The target is a DUF2795 domain-containing protein from the Terrabacteria group: MIMKQMWDKETQTHLREHMRWPATGKAILEACNLMAHVPEADRTRAKQKLNPTKTYRSVDDAMADLNR

The starting binder is an antibody Fv: VH: QVQLVQSGAEVKKPGASVKVSCKASGYTSTSQDISWVRQAPGQGIEWMGWINLYVGFRNYAQKVQGRVTMTTDRSTSTAYMDLRSLRSDDTAVYYCARIKPYRDSSGDQDYYMDVWGQGTTVTVSS VL: DVVMTQSPLSLPVTLGQPASISCRSSQSLLLDNGITYLNWFQQRPGQSPRRLIYKASNRDSGVPDRFSGSGSGTDFTLKISRVEAEDVGFYYCMQSSNGTDTFGGGTKVEIK

Here is the predicted structure of the unmutated complex.
Amino acid sequence: MIMKQMWDKETQTHLREHMRWPATGKAILEACNLMAHVPEADRTRAKQKLNPTKTYRSVDDAMADLNR
Amino acid sequence: QVQLVQSGAEVKKPGASVKVSCKASGYTSTSQDISWVRQAPGQGIEWMGWINLYVGFRNYAQKVQGRVTMTTDRSTSTAYMDLRSLRSDDTAVYYCARIKPYRDSSGDQDYYMDVWGQGTTVTVSS
Amino acid sequence: DVVMTQSPLSLPVTLGQPASISCRSSQSLLLDNGITYLNWFQQRPGQSPRRLIYKASNRDSGVPDRFSGSGSGTDFTLKISRVEAEDVGFYYCMQSSNGTDTFGGGTKVEIK
Repeated sequence: MIMKQMWDKETQTHLREHMRWPATGKAILEACNLMAHVPEADRTRAKQKLNPTKTYRSVDDAMADLNR
Repeated sequence: QVQLVQSGAEVKKPGASVKVSCKASGYTSTSQDISWVRQAPGQGIEWMGWINLYVGFRNYAQKVQGRVTMTTDRSTSTAYMDLRSLRSDDTAVYYCARIKPYRDSSGDQDYYMDVWGQGTTVTVSS
Repeated sequence: DVVMTQSPLSLPVTLGQPASISCRSSQSLLLDNGITYLNWFQQRPGQSPRRLIYKASNRDSGVPDRFSGSGSGTDFTLKISRVEAEDVGFYYCMQSSNGTDTFGGGTKVEIK
């Protein structure tokens, strides 16, 4: 079974360029909800994997939790 | 030069809503955030939230979560802060401030918050 | 949420003398990358706030050398080496280490 790596490059670029870092998991999850191209399955997985009260330093920091 | 021009003073009754605008002019970018704060008479500064001016990513302070909505209109470079269910203790001067990311000489991310709007006085009284 | 506690709340000073303002956070502001997003702002009477110090110890552009910031972890200090008349006003610390901006309660600096 192969797990898809999240997020795609477009989403990573949007988050890197437009999110204020460091950011809480809650802020990241809400930002993903504003991006219409993000699949619903990806939103669900992010909600399950990210801690909404944890502070993430960068997109890469958040992706480490997403892809565990 | 970047300037932030806010909408004019408002007088509201308890239970009403207020929407304050903050128009950015001069140099703007897709990385620019608008932070909203308020200052009640004789009190300190309270942060309310920030919103990215271009794509609308946002985060609200816990104290106002559920009563505040921040939006943007990127065609006019304007941010809006809508505060609902007003109470007398929402009486304050509301400020917008630009937050601009940059990389310092070490390559580390930092944020520049030195441009502030003129303030919008909101008075909530019966 | 992170709570920022400033002291003193009121600081009467004599012109030409040093002044010192303390700020304490309820949790460490040091991030894994070694950065601490601790800012100091000055608000002169009737004006919008102006940033003086960022990342705990870096002076912002155009800020006089008499202002300096120090500290780490949970304890931070803003110092004015020689207070001038134009330094009257309110001073605030603010943390930005978790995607929120939390201000201290403020310190009023005034001339005796």

The site comprises helical residues H14 to H18, K26, A27, A31 and L34, and loop residues M19 to P22, T24, M35, T55 and R57. Antibody residues are marked HC (heavy chain) or LC (light chain) and numbered sequentially along each; unmarked residues are the target's. All structures and binding effects here are computed, not measured. Each variant is built on and compared with the template, the best design so far.

The first variant is HC Y111E with LC N98D. The tyrosine, in CDR-H3, packs against R20 and W21 and hydrogen-bonds to the W21 backbone; the asparagine, in CDR-L3, rests on T55. The prediction is that the pair strengthens binding, and it becomes the template. LC D98 makes a backbone hydrogen bond to T55, while HC E111 has no steady contact. Added negative charge may suit this arginine-bearing surface.

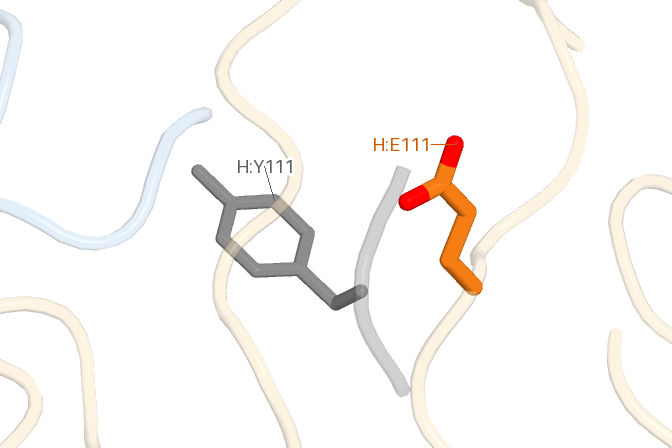
HC Y111E, the old binder laid onto the new pose, with the old side chain gray and the new orange; target residues, blue in close-ups, are too distant to draw. These views use one predicted model apiece and draw its polar contacts as dashes; the description keeps to bonds found in a majority of the models.

HC G56S with LC D98F alters a CDR-H2 glycine that grazes L34 and the aspartate bonded to T55. With these included, the binder is expected to fall far below the template. No reliable pose emerges, so the cause is unclear.

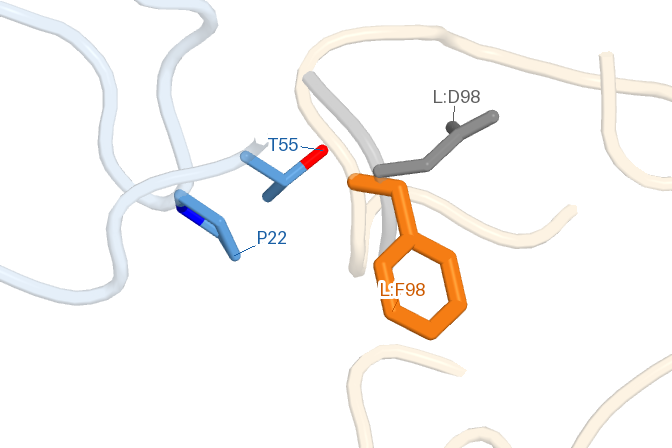
LC D98F laid onto the earlier pose, with P22 and T55.

HC F57L replaces a CDR-H2 ring lying against L15, H18, M19, A31, L34 and M35. In this binder, it reduces predicted binding. The leucine reaches only E30, A31 and L34, the pose shifts, and neighboring contacts with H18, M19 and A27 disappear. Leucine is probably too small to span this largely hydrophobic patch.

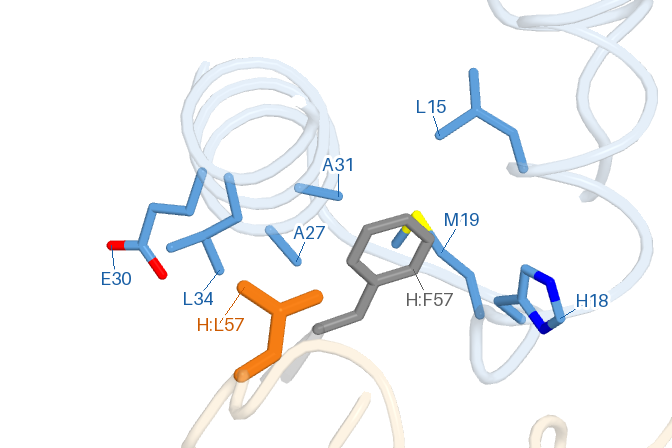
HC F57L with L15, H18, M19, A31 and L34.

HC R103Q changes a CDR-H3 arginine with no steady contact. The modelled effect is stronger binding, and the mutation is kept. The glutamine only brushes R16, M19 and W21, so the benefit may come from removing a positive charge near R16.

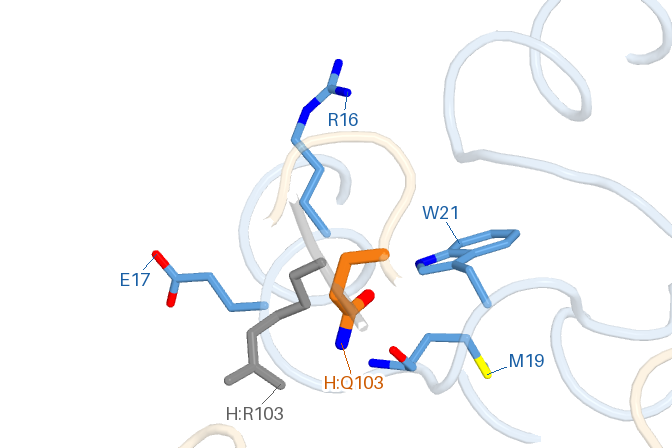
HC R103Q with R16, E17, M19 and W21.

HC V55M/Q103Y changes that glutamine and a CDR-H2 valine packed against H18. Carrying both, the binder is predicted to outbind the template, and replaces it. The methionine reaches H14 and M35 as well as H18, while the tyrosine merely grazes W21. Broader packing by the longer side chain is a plausible reason, though neither mutation is tested alone.

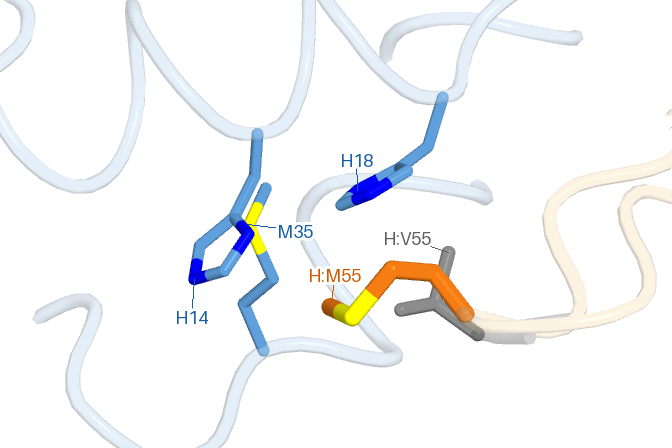
HC V55M with H14, H18 and M35.

HC R58N with LC D101G removes a CDR-H2 arginine that skims A27, E30 and L34, and a CDR-L3 aspartate salt-bridged to R20. Here the pair sharply reduces computed binding. No dependable pose is found. Loss of the salt bridge is a likely cause, but the HC mutation may contribute.

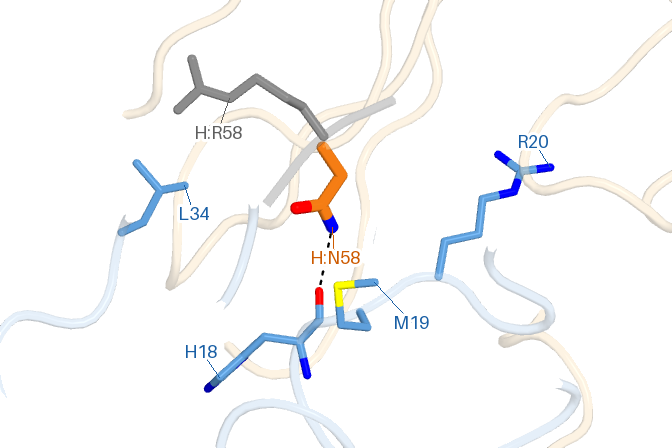
HC R58N with H18, M19, R20 and L34.

HC S35W with LC T100H changes a CDR-H1 serine just touching R20 and a CDR-L3 threonine without steady contact. The pair is predicted to strengthen binding and is carried forward. The new residues only graze R20 and T24, respectively. Elsewhere, however, HC S31 gains a hydrogen bond to H18, HC Q109 gains one to the M19 backbone, and HC I99 packs on R20. The added bulk may act indirectly, by settling the loops.

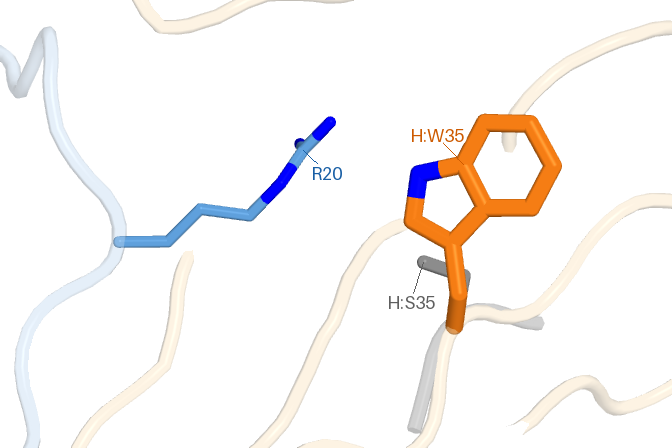
HC S35W with R20.

HC F57Y/R58T adds a hydroxyl to the ring on the hydrophobic patch and shortens its neighbor, which lightly touches A27 and L34. With both present, the binder is expected to underperform the template badly. The tyrosine hydrogen-bonds to the R20 backbone and the threonine to E30, but the ring leaves H14, L15, H18, L34 and M35. The new polar bonds apparently do not repay the lost packing.

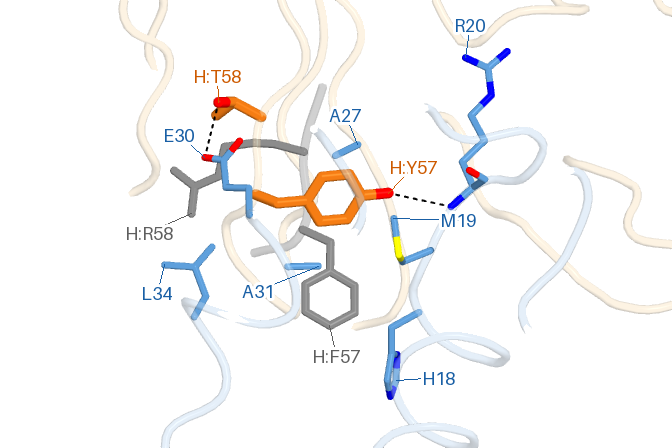
HC F57Y/R58T with H18, M19, R20, A27, E30, A31 and L34.

HC Y103W enlarges a tyrosine that now packs on R16 and hydrogen-bonds to its backbone. In this binder, it leaves predicted binding about the same, and the template stands. Tryptophan lacks that bond but lies against R16 and E17, suggesting that either aromatic ring serves.

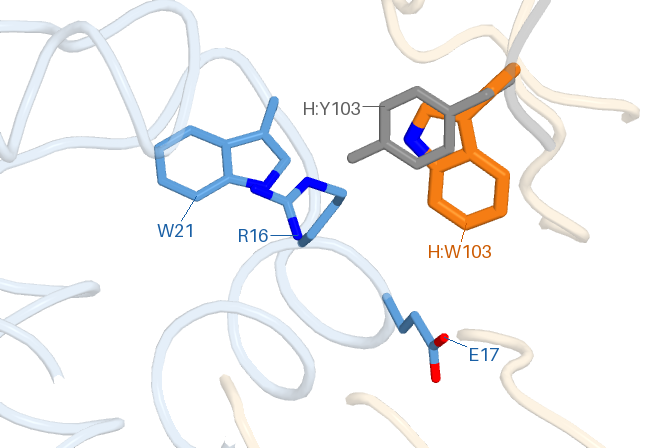
HC Y103W with R16, E17 and W21.

HC Y103R exchanges the same R16-bound tyrosine for the original arginine. The prediction is weaker binding. The arginine packs along E17 to M19 and bonds to the E17 and M19 backbones, but HC I99 leaves R20 and HC Q109 loses its bonds to the M19 and W21 backbones. A positive charge here may unsettle CDR-H3.

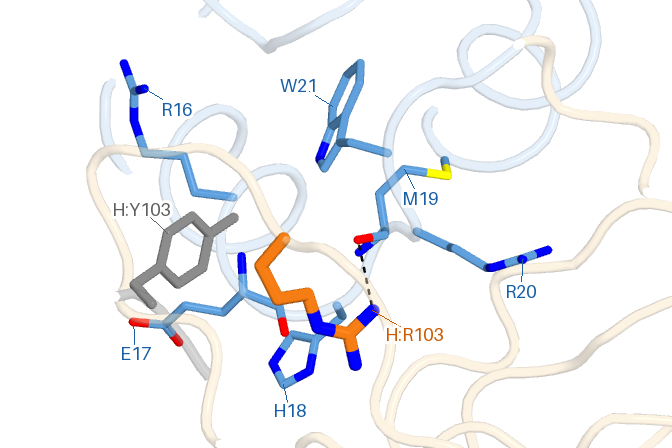
HC Y103R, the old binder laid onto the new pose, with R16 through W21.

HC I99V/Y103R repeats that mutation and trims the CDR-H3 isoleucine resting on R20. So long as both are included, the binder is expected to trail the template. Neither new residue holds a steady contact, and HC Q109 again loses its bonds. Because the arginine alone is unfavorable, the valine's share is uncertain.

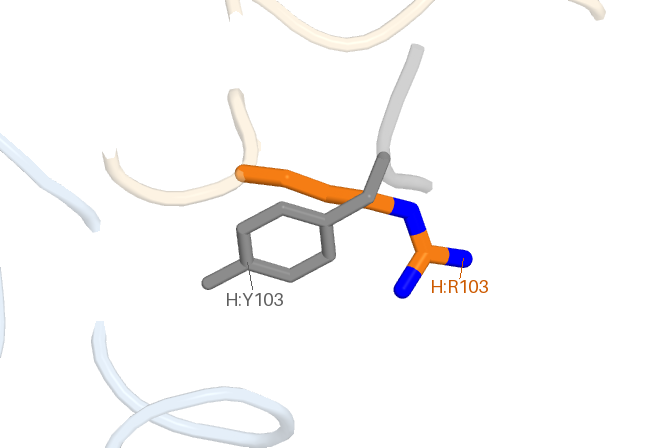
HC Y103R, the old binder laid onto the new pose, with no target residue close enough to draw.

HC N52K with LC S97N alters a CDR-H2 asparagine that packs on H18 and bonds to its backbone, and a CDR-L3 serine grazing P22 and T55. Together they greatly reduce modelled binding. The pose is too uncertain to read, though a long, charged lysine would probably fit poorly in place of the compact asparagine.

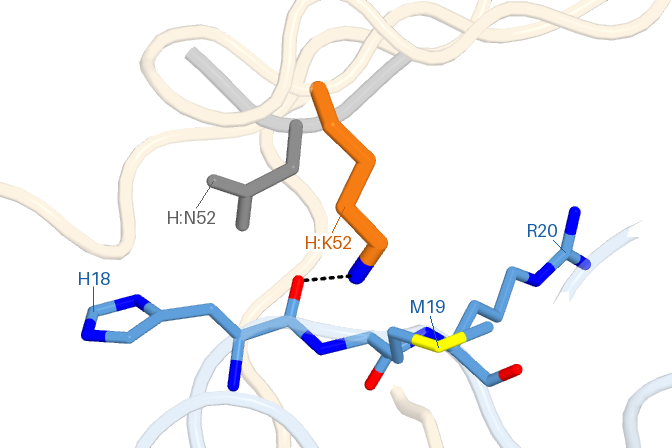
HC N52K with H18, M19 and R20.

HC S31H with LC S97W enlarges that LC serine and a CDR-H1 serine hydrogen-bonded to H18 and the E17 backbone. The forecast is that they weaken binding. The histidine only packs on E17, and the tryptophan lies on T55 while LC D98 loses its bond there. Bulk seems a poor substitute for these hydrogen bonds.

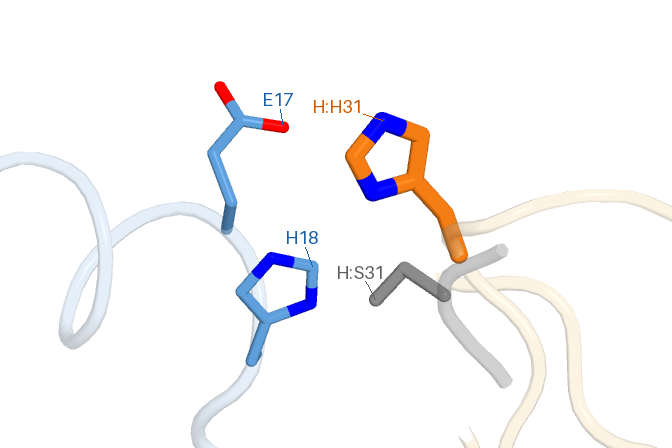
HC S31H with E17 and H18.

HC Y54F removes the hydroxyl from a CDR-H2 ring packed against H18. With it, the binder is predicted to track the template closely, and it is not adopted. Phenylalanine keeps the contact, so the hydroxyl appears dispensable.

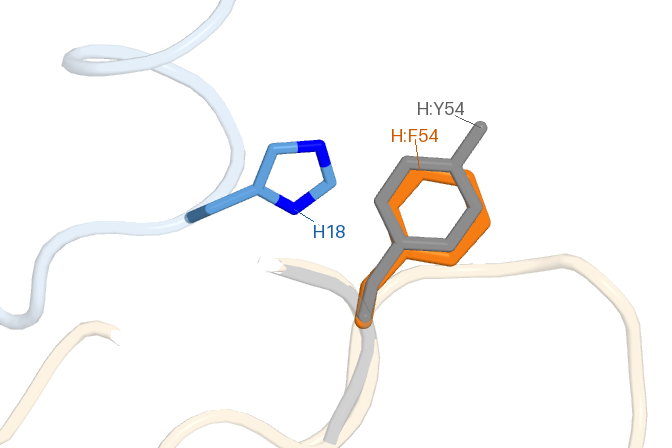
HC Y54F with H18.

HC W35N/W50F shrinks the tryptophan grazing R20 and another, in CDR-H2, that covers M19 and R20. In this binder, the pair cuts predicted binding steeply. The asparagine hydrogen-bonds to R20, but the phenylalanine misses M19, and HC S31, HC I99 and HC Y103 all lose interactions. One or both large rings probably support the surrounding interface.

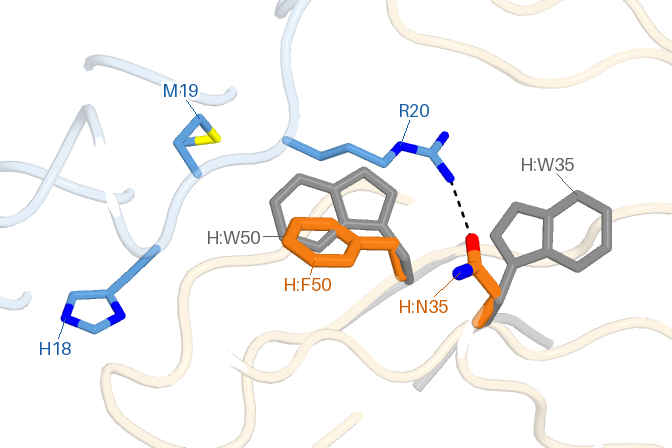
HC W35N/W50F with H18, M19 and R20.

HC N52L with LC L31Y replaces the asparagine bonded to the H18 backbone and a CDR-L1 leucine lying on P22 and R57. The expectation is much weaker binding. HC L52 still packs on H18, but its side chain cannot hydrogen-bond; LC Y31 keeps only R57; and HC S31 loses its bonds to E17 and H18. Disruption of this polar network is a likely cause.

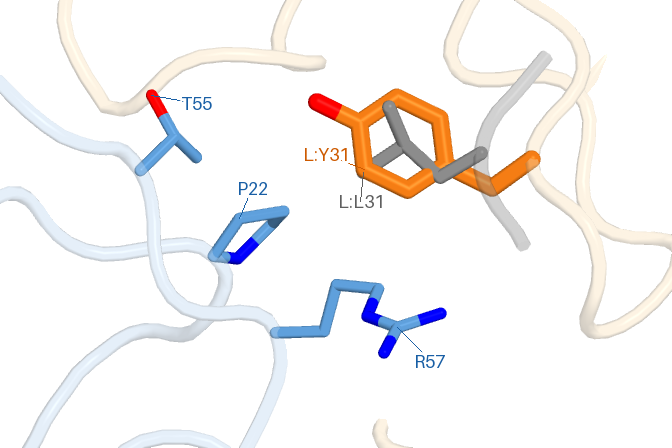
LC L31Y with P22, T55 and R57.

The best design overall carries HC S35W/V55M/R103Y/Y111E and LC N98D/T100H, and is predicted to bind far better than the start, with a confidently modelled interface: VH: QVQLVQSGAEVKKPGASVKVSCKASGYTSTSQDIWWVRQAPGQGIEWMGWINLYMGFRNYAQKVQGRVTMTTDRSTSTAYMDLRSLRSDDTAVYYCARIKPYYDSSGDQDEYMDVWGQGTTVTVSS VL: DVVMTQSPLSLPVTLGQPASISCRSSQSLLLDNGITYLNWFQQRPGQSPRRLIYKASNRDSGVPDRFSGSGSGTDFTLKISRVEAEDVGFYYCMQSSDGHDTFGGGTKVEIK

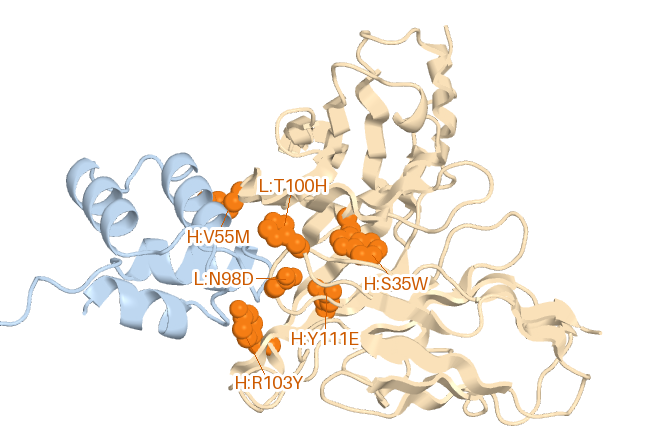
The final complex, target pale blue and binder pale orange, with side chains that differ from the start as orange spheres.

The predictions favor a binder that covers the patch from H14 to M35 with hydrophobic side chains: phenylalanine at HC 57, methionine at HC 55, and tryptophan at HC 50 over M19 and R20. Around E17 and H18 they favor small hydrogen-bonding residues at HC 31 and HC 52, with an aromatic ring at HC 54. R20 is best met by acids, with LC D101 and HC E111 both forming salt bridges in the final model, and is flanked by HC I99 and HC W35. An aromatic residue at HC 103 suits R16, HC Q109 bonds to the M19 and W21 backbones, and the LC covers P22, T55 and R57.

The predictions disfavor leucine at HC 57 and arginine at HC 103. On the less certain evidence of paired mutations, they also disfavor tyrosine at HC 57, shrinking the tryptophans beside R20, and replacing HC S31, HC N52, HC R58 or LC D101.